# Designing a minibinder against a polymer-forming cytoskeletal protein

A site built largely from strands poses a mixed chemical problem. Its backbone offers hydrogen bonds that demand precise alignment, while its side chains place hydrophobic groups, which favor burial, beside charges that need water or a counter-charge. Here such a site belongs to a polymer-forming cytoskeletal protein from unclassified Acidobacteriota, and its partner is a 63-residue minibinder.

Target sequence: MKFRLKQSDQVSGFLDKGTNMTGELEFAGTLRIDGNFQGSISTGDNLVIGEHAVVHADIKVGELEIHGQFFGSIQAKHRVEIFPSGRVRGDIHTPVLCVNAGAMLDGGIRMVDERPEETSVATQAISEQSDTEHERP

Starting binder: ARLSFRQRLPSGREVELTAENYDPPNDIYVEGTEDEEEARRIAEEFFRAMGYSGEIEFEPLEQ

The predicted pose of the binder on its target:
């Protein structure tokens, strides 16, 4: 069944702040969430969790930006970045993790390499005790 | 660019909402239910979550 907006110019964004949705979300391209979401999210591309968002989900994503609150699990193919306002509780599996000053991360982290050969990602992964890593000699 | 959003109804039935060009979507399709009122409620909830407070039009595509 098909539904259409009478006045399409009045849509302000995806999952506007103060709204709630529960379910399984799949998309291609870049999507921004500003409200409350619960369930699962899957994309090969980009997700942005806005400053006002509260997300309880299992996420599979290409790249993820977290400016708001997240609870659950994250599996990112390329990168996760937690911005200063970001608050994350749960597990993160990603080859590259960037945690900005002011961010909160409470949970487990696994840095797995799923890319053919992106050295910048590998640089992040070598955080495996760089202070215990001796210079080659 | 496409969007698919699946929900489980209280009956246990799964329904799917799809949108083409979801930036922002103007048209959506609801599948997995034959109940027009249920489908309309799902569509309205979705558009309201995107900040839309106006009217929606039902276009019976039947299938």
């Amino acid at each position: 069944m098909k539904f259409r907006l009478k006045q399409s110019d009045q849509v302000s964004g995806f999952l506007d702040k103060g709204t709630n949705m529960t379910g399984e979300l799949e998309f291609a391209g870049t999507l921004r969430i500003d409200g409350n979401f619960q369930g699962s999210i899957s994309t090969g591309d980009n997700l942005v969790i806005g400053e006002h968002a509260v997300v309880h989900a299992d996420i599979k994503v290409g790249e993820l930006e977290i400016h708001g609150q997240f609870f659950g699990s994250i599996q990112a193919k390329h990168r996760v970045e937690i911005f200063p306002s970001g608050r994350v509780r749960g597990d993160i599996h990603t080859p590259v993790l960037c945690v900005n000053a002011g961010a909160m991360l409470d949970g487990g982290i696994r840095m797995v390499d799923e890319r053919p050969e992106e050295t910048s990602v590998a640089t992040q992964a070598i955080s495996e005790q760089s202070d215990t890593e001796h210079e080659r000699p | 660019a496409r969007l698919s959003f699946r929900q489980r109804l209280p009956s246990g039935r799964e329904v799917e909402l799809t949108a083409e060009n979801y930036d922002p979507p103007n048209d959506i399709y609801v599948e997995g239910t034959e109940d027009e009122e249920e489908a309309r409620r799902i569509a309205e909830e979705f558009f309201r979550a995107m900040g839309y407070s106006g009217e929606i039009e039902f276009e019976p595509l039947e299938q």

All structures are computed, and each reported effect reflects a prediction model's assessment of the interface, not a measurement. Every step mutates the current lead, meaning the best design so far, and is compared with it.

## The third strand and the loop before it

The first step combines V30W with E57Q, and computed binding goes down. In the starting binder, V30 forms a backbone hydrogen bond with target M1 and rests against target F3, while E57 makes a salt bridge with target K6. The variant cannot be placed reliably on the target. Either crowding by tryptophan or the lost charge could be responsible, and neither mutation is kept.

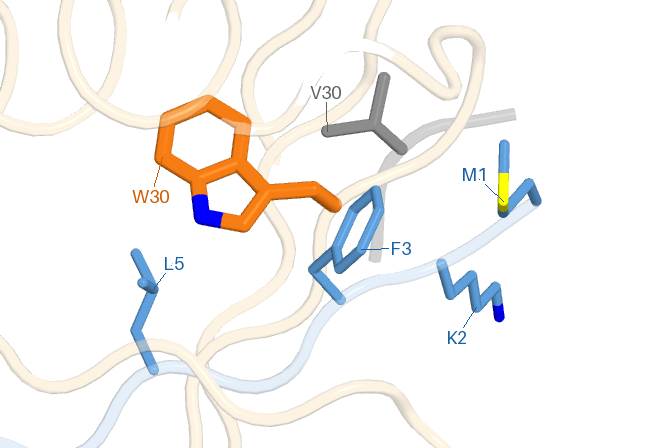
V30W near target M1, K2, F3 and L5, with the old side chain gray, the new one orange and target residues blue. Dashes in these pictures mark polar contacts in a single prediction; the text goes by what most predictions agree on, which may be fewer bonds.

With Y22F, computed binding stays about level, and the current lead keeps its tyrosine. This loop residue lies against target F27, A28 and L31 and hydrogen-bonds to the backbone of target A28 and T30. Phenylalanine, lacking the hydroxyl, holds no consistent contact, and hydrogen bonds to target L5 and Q7 disappear elsewhere. The contacts do not explain why these losses cost so little.

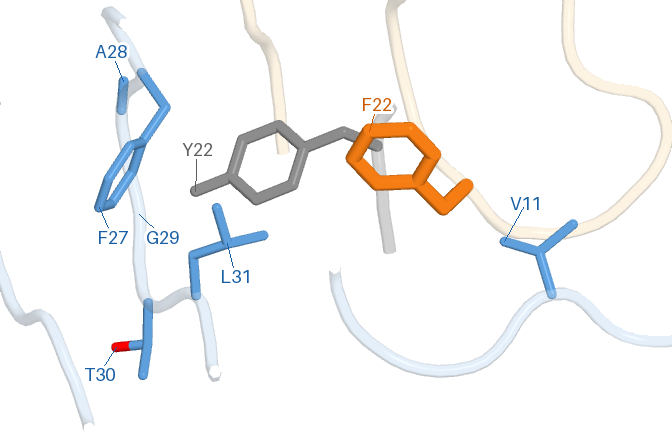
Y22F beside target F27, A28, T30 and L31.

P25L, in the same loop, sends computed binding up and enters the current lead. Proline only grazes target L5, whereas leucine packs against it, and binder I28 gains contact with target F3. The benefit may come from added hydrophobic burial or from releasing proline's constraint on the backbone.

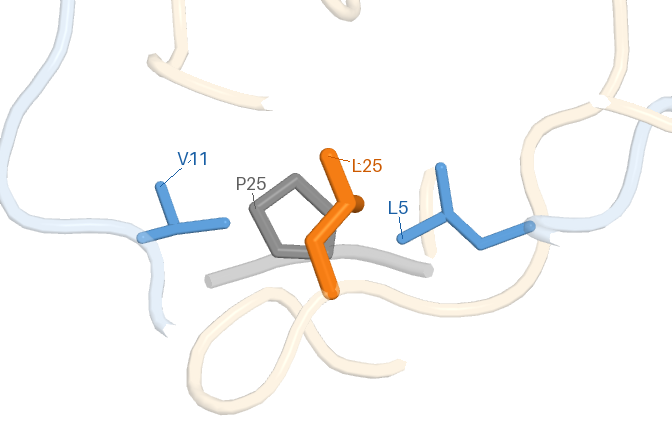
P25L with target L5 and V11.

## Around target F3

On introducing A43L, computed binding goes down, so alanine stays. Both side chains reach target F3 from the binder's helix. Leucine brings new contacts elsewhere, including binder E36 with target F3, but binder L25 and I28 lose their packing on target L5 and F3, respectively. The larger residue probably displaces its neighbors.

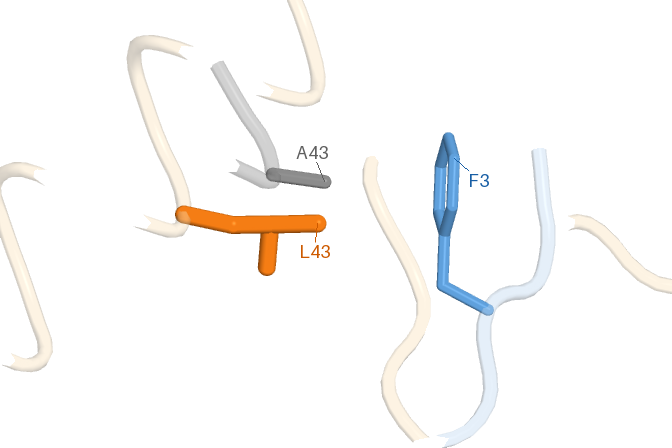
A43L against target F3.

The next step pairs I28V with L61V; computed binding goes up, and both are carried forward. Binder V28 preserves the backbone hydrogen bond to target F3 but gives up isoleucine's packing there, and binder V61 only brushes target K2, which leucine had packed against. Elsewhere, binder M50 gains target G13 and binder L25 loses target L5. These contacts offer no clear explanation, and neither valine can be credited separately.

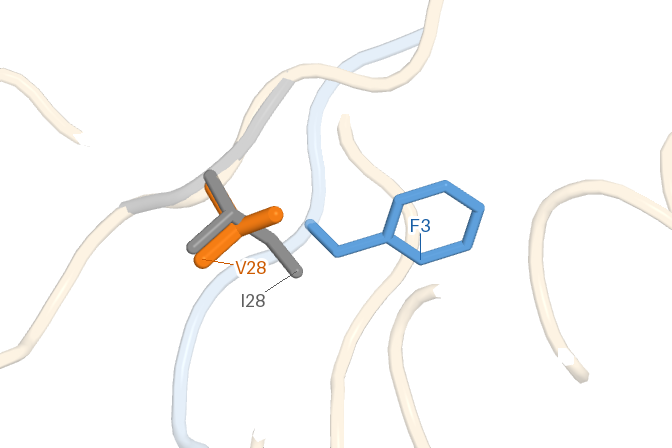
I28V next to target F3.

## Strand pairing and its flanking charges

R6Q and L25G together take computed binding sharply down. In the current lead, R6 meets target E24 through both a backbone hydrogen bond and a salt bridge, and binder L25 leans on target V11. No dependable arrangement emerges for the variant, which is discarded. Glutamine removes a complementary charge and glycine may loosen the loop, but their effects cannot be separated.

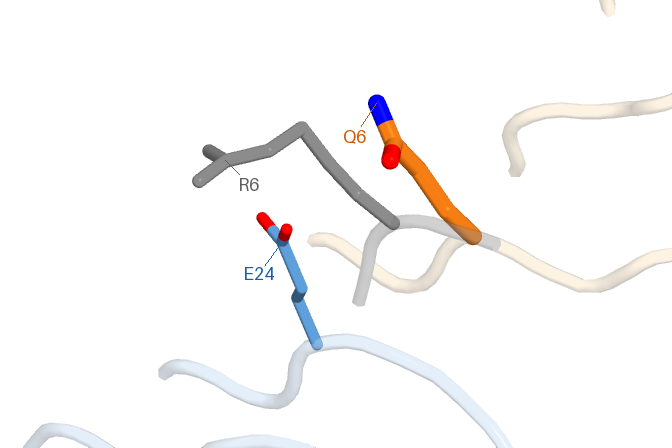
R6Q opposite target E24.

When V30W is made alone, computed binding goes down steeply. Valine's backbone bond to target M1 and packing on target F3 again give way to an uncertain placement of the binder. Tryptophan is thus sufficient to do the damage in this background, plausibly because its ring cannot fit where the strands pair. Valine remains.

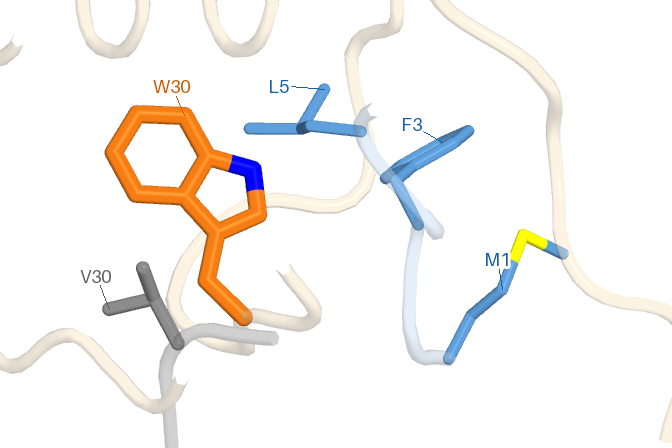
V30W among target M1, F3 and L5.

D27E, Y29R, E34D and P60V arrive in one step, and computed binding goes up. Binder E27 retains aspartate's salt bridges to target K2 and R4, and its longer chain now packs on R4 as well as K2. Binder V60 reaches target F3, where proline had no stable contact. In contrast, binder R29 replaces tyrosine's packing on target K2 with a nearby like charge, and binder position 34 still scarcely meets target M1. All four join the current lead, although gains at 27 and 60 could be masking a cost at 29.

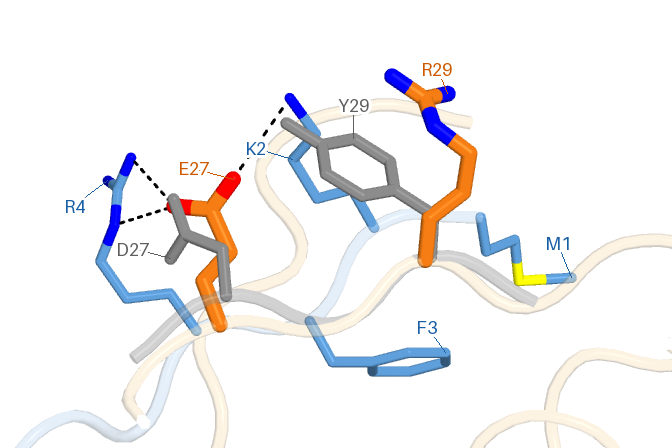
D27E and Y29R alongside target M1, K2, F3 and R4.

## Hydrophobic surfaces of the target strands

Computed binding goes far down with F5R, which is rejected. Phenylalanine on the binder's first strand covers the target stretch from M21 to L25, together with target F37. With arginine, the model finds no convincing complex, as might be expected when a charge replaces an aromatic ring on a largely nonpolar surface.

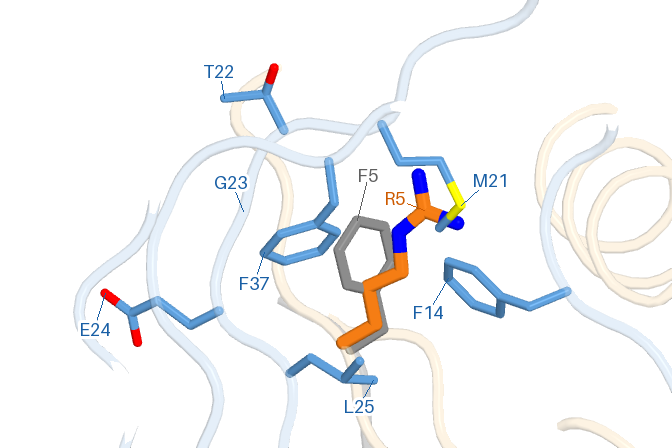
F5R, laid onto the earlier design's pose, with target F14, M21 to L25 and F37.

Combining V30M and A43I drives computed binding down by a wide margin, and neither is retained. Binder M30 keeps the backbone bond to target M1 but loses valine's packing on target F3. Binder I43 touches that ring as alanine did, yet its helix neighbors E36 and R40 lose target M1 and F3, respectively. Despite new contacts elsewhere, the pattern suggests crowding, without showing which mutation matters more.

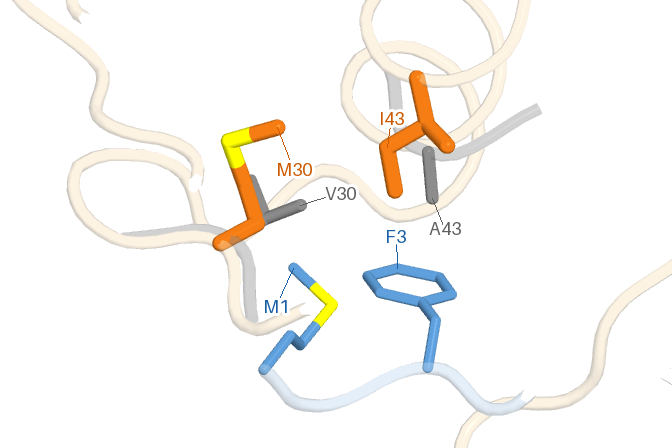
V30M and A43I around target M1 and F3.

For F47Q with Y52G, computed binding goes down heavily, leaving the current lead unchanged. Binder Q47 still contacts target L5, though with a polar amide in place of a ring. Glycine loses tyrosine's packing on target L5 and V11 and its hydrogen bond to target Q7. Poorer aromatic cover of target L5 is a plausible shared cause, which new packing on L5 and on target F14 does not offset.

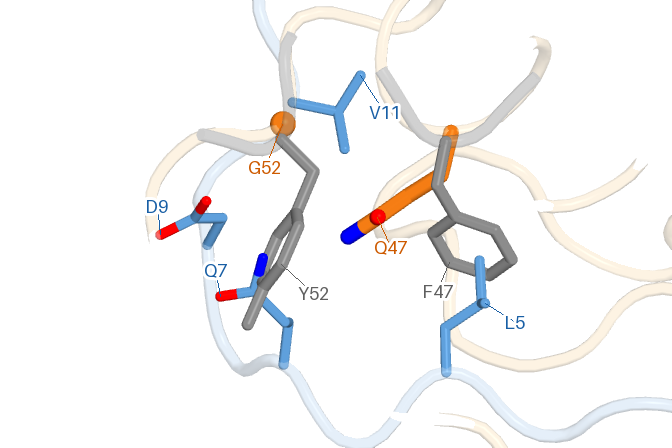
Y52G and F47Q near target L5, Q7, D9 and V11.

## Target E24 and K6

R6H and E57W move computed binding down and are set aside. Histidine preserves the backbone bond to target E24 but loses arginine's salt bridge. Tryptophan maintains glutamate's backbone bond and packing with target K6 and adds a hydrogen bond to target Q7. The missing ion pair is the more obvious suspect, since histidine is mostly uncharged at neutral pH, but this step does not isolate it.

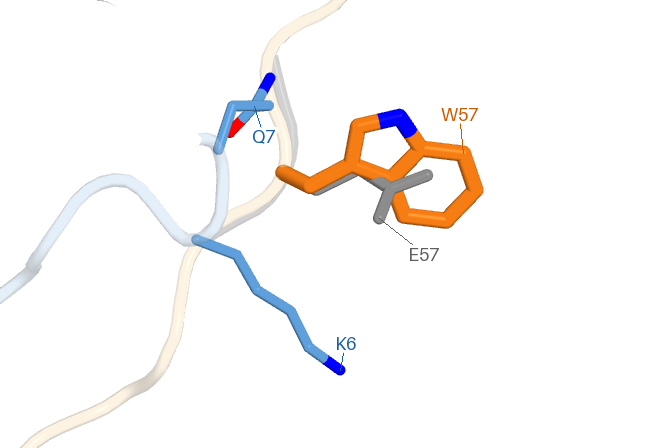
E57W beside target K6 and Q7.

## The patch around target M21

A49W makes computed binding go up, and the variant becomes the current lead. From the helix, alanine touches only target M21. Tryptophan spreads across target T19, N20, M21, L25, I33, G35 and F37 and hydrogen-bonds to the backbone of target N36. An indole seems well suited here because it offers a broad nonpolar face together with a hydrogen-bond donor. That apparently outweighs losses nearby, including binder F46's contact with target M21.

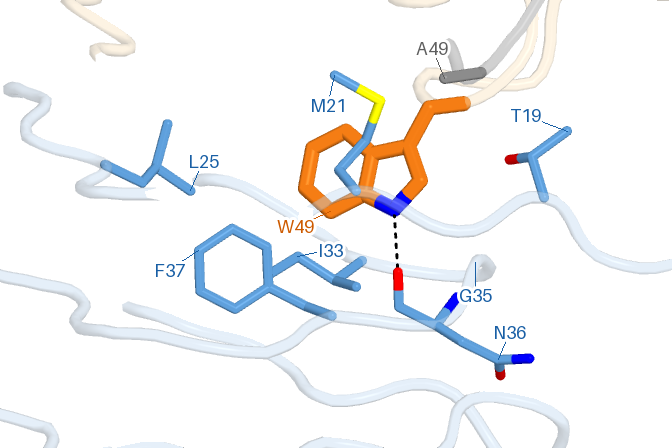
A49W with target T19, M21, L25, I33, G35, N36 and F37.

After Q7R, computed binding goes down, so glutamine is kept. Neither side chain does more than skim target M21, T22 and G23, leaving the result unexplained locally. Binder F46 and S53 gain contacts, but binder F5 loses target F37, which may indicate an indirect disturbance of aromatic packing.

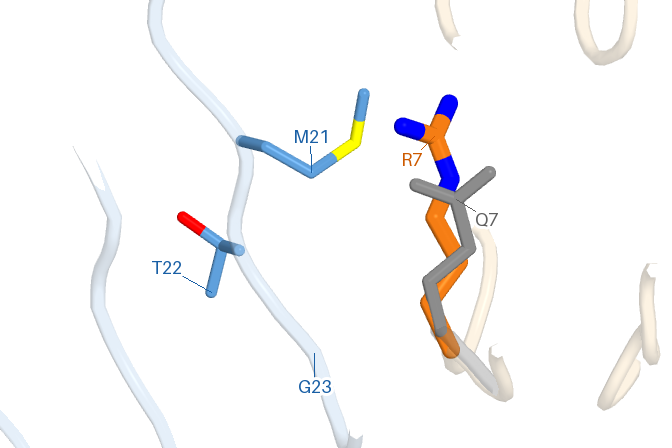
Q7R near target M21, T22 and G23.

## The target's N-terminal strand

V28W brings computed binding a long way down and is dropped. Tryptophan keeps valine's backbone bond to target F3 and adds packing on its ring. However, binder N26 loses its backbone bond to target L5, binder Y52 leaves the same residue, and binder R40 leaves target F3. The extra bulk appears to win a local contact at the expense of the surrounding fit.

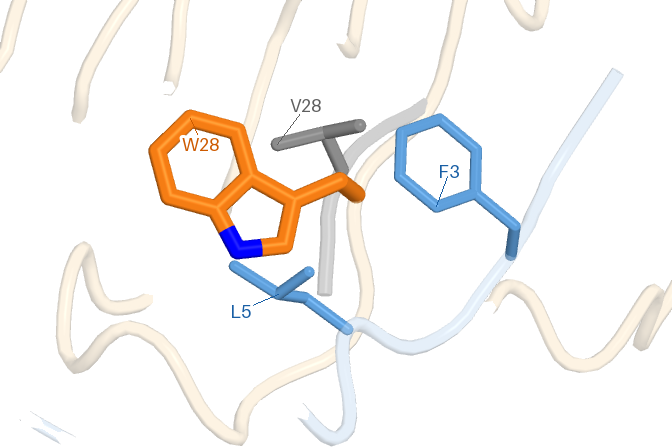
V28W with target F3 and L5.

With E62V, computed binding goes down markedly, and glutamate stays. Binder E62 packs against target K2 and shares a backbone hydrogen bond with it, whereas valine makes no lasting contact. Although valine has the same backbone groups, glutamate's length or charge may help hold this end of the fourth strand beside the lysine.

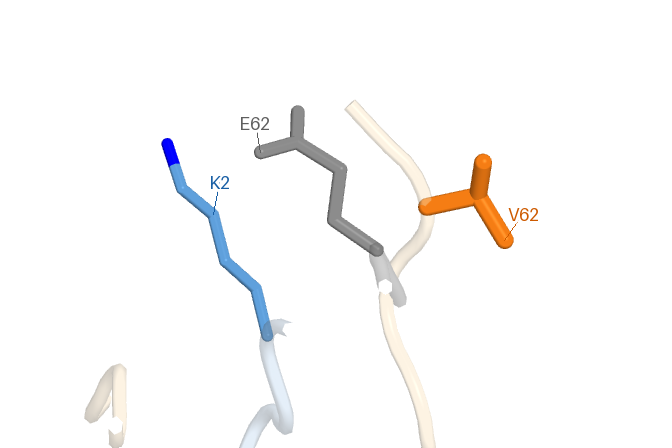
E62V next to target K2.

## The helix opposite target M21 and F37

The mutation W49Q sends computed binding down and is not adopted. Glutamine still packs on target T19 and M21 and forms hydrogen bonds with target D16, T19 and N20. It gives up target L25, I33, G35 and F37, along with the bond to target N36. Since both alanine and glutamine fare worse than tryptophan, broad hydrophobic coverage is probably what this position rewards.

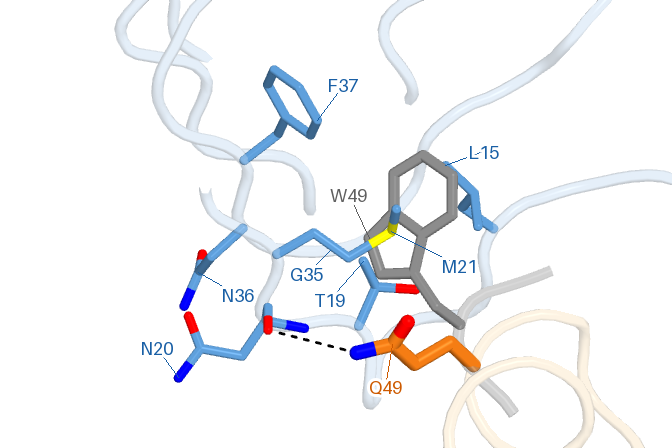
W49Q among target L15, T19, N20, M21, G35, N36 and F37.

## The interface as a whole

The best design carries P25L, D27E, I28V, Y29R, E34D, A49W, P60V and L61V. Its computed binding is far above that of the starting binder, and its interface is predicted with confidence.

Final binder: ARLSFRQRLPSGREVELTAENYDPLNEVRVEGTDDEEEARRIAEEFFRWMGYSGEIEFEVVEQ

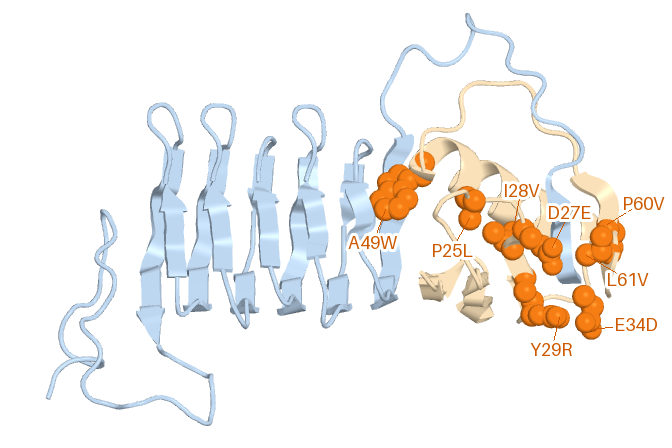
The final complex, with the target pale blue, the binder pale orange and side chains that differ from the start as orange spheres.

The predictions favor a binder that pairs its backbone with two parts of the target. Binder positions 2, 4 and 6 follow target A28, E26 and E24, while binder positions 26, 28 and 30, together with 57, 59, 61 and 62, hold target M1 to K6. Complementary charges accompany this pairing: binder R6 faces target E24, E27 faces target K2 and R4, and E62 lies by K2. Of these three, only E62 is tested alone.

For hydrophobic coverage, the models favor binder F5 and W49 over target M21, L25 and F37. Binder F47 and Y52, tested only together, supply aromatic cover for target L5. Leucine is preferred to proline at binder position 25, although its packing on L5 does not persist. Around target F3, the preference is for compact side chains, namely binder V28, V30 and A43.

The predictions argue against adding bulk at those three positions, placing arginine at binder position 5 or 7, replacing E62 with valine, or exchanging the aromatic cover for polar residues. A large side chain is favored where it can spread over available nonpolar surface, and disfavored where it appears to crowd strands that are already paired.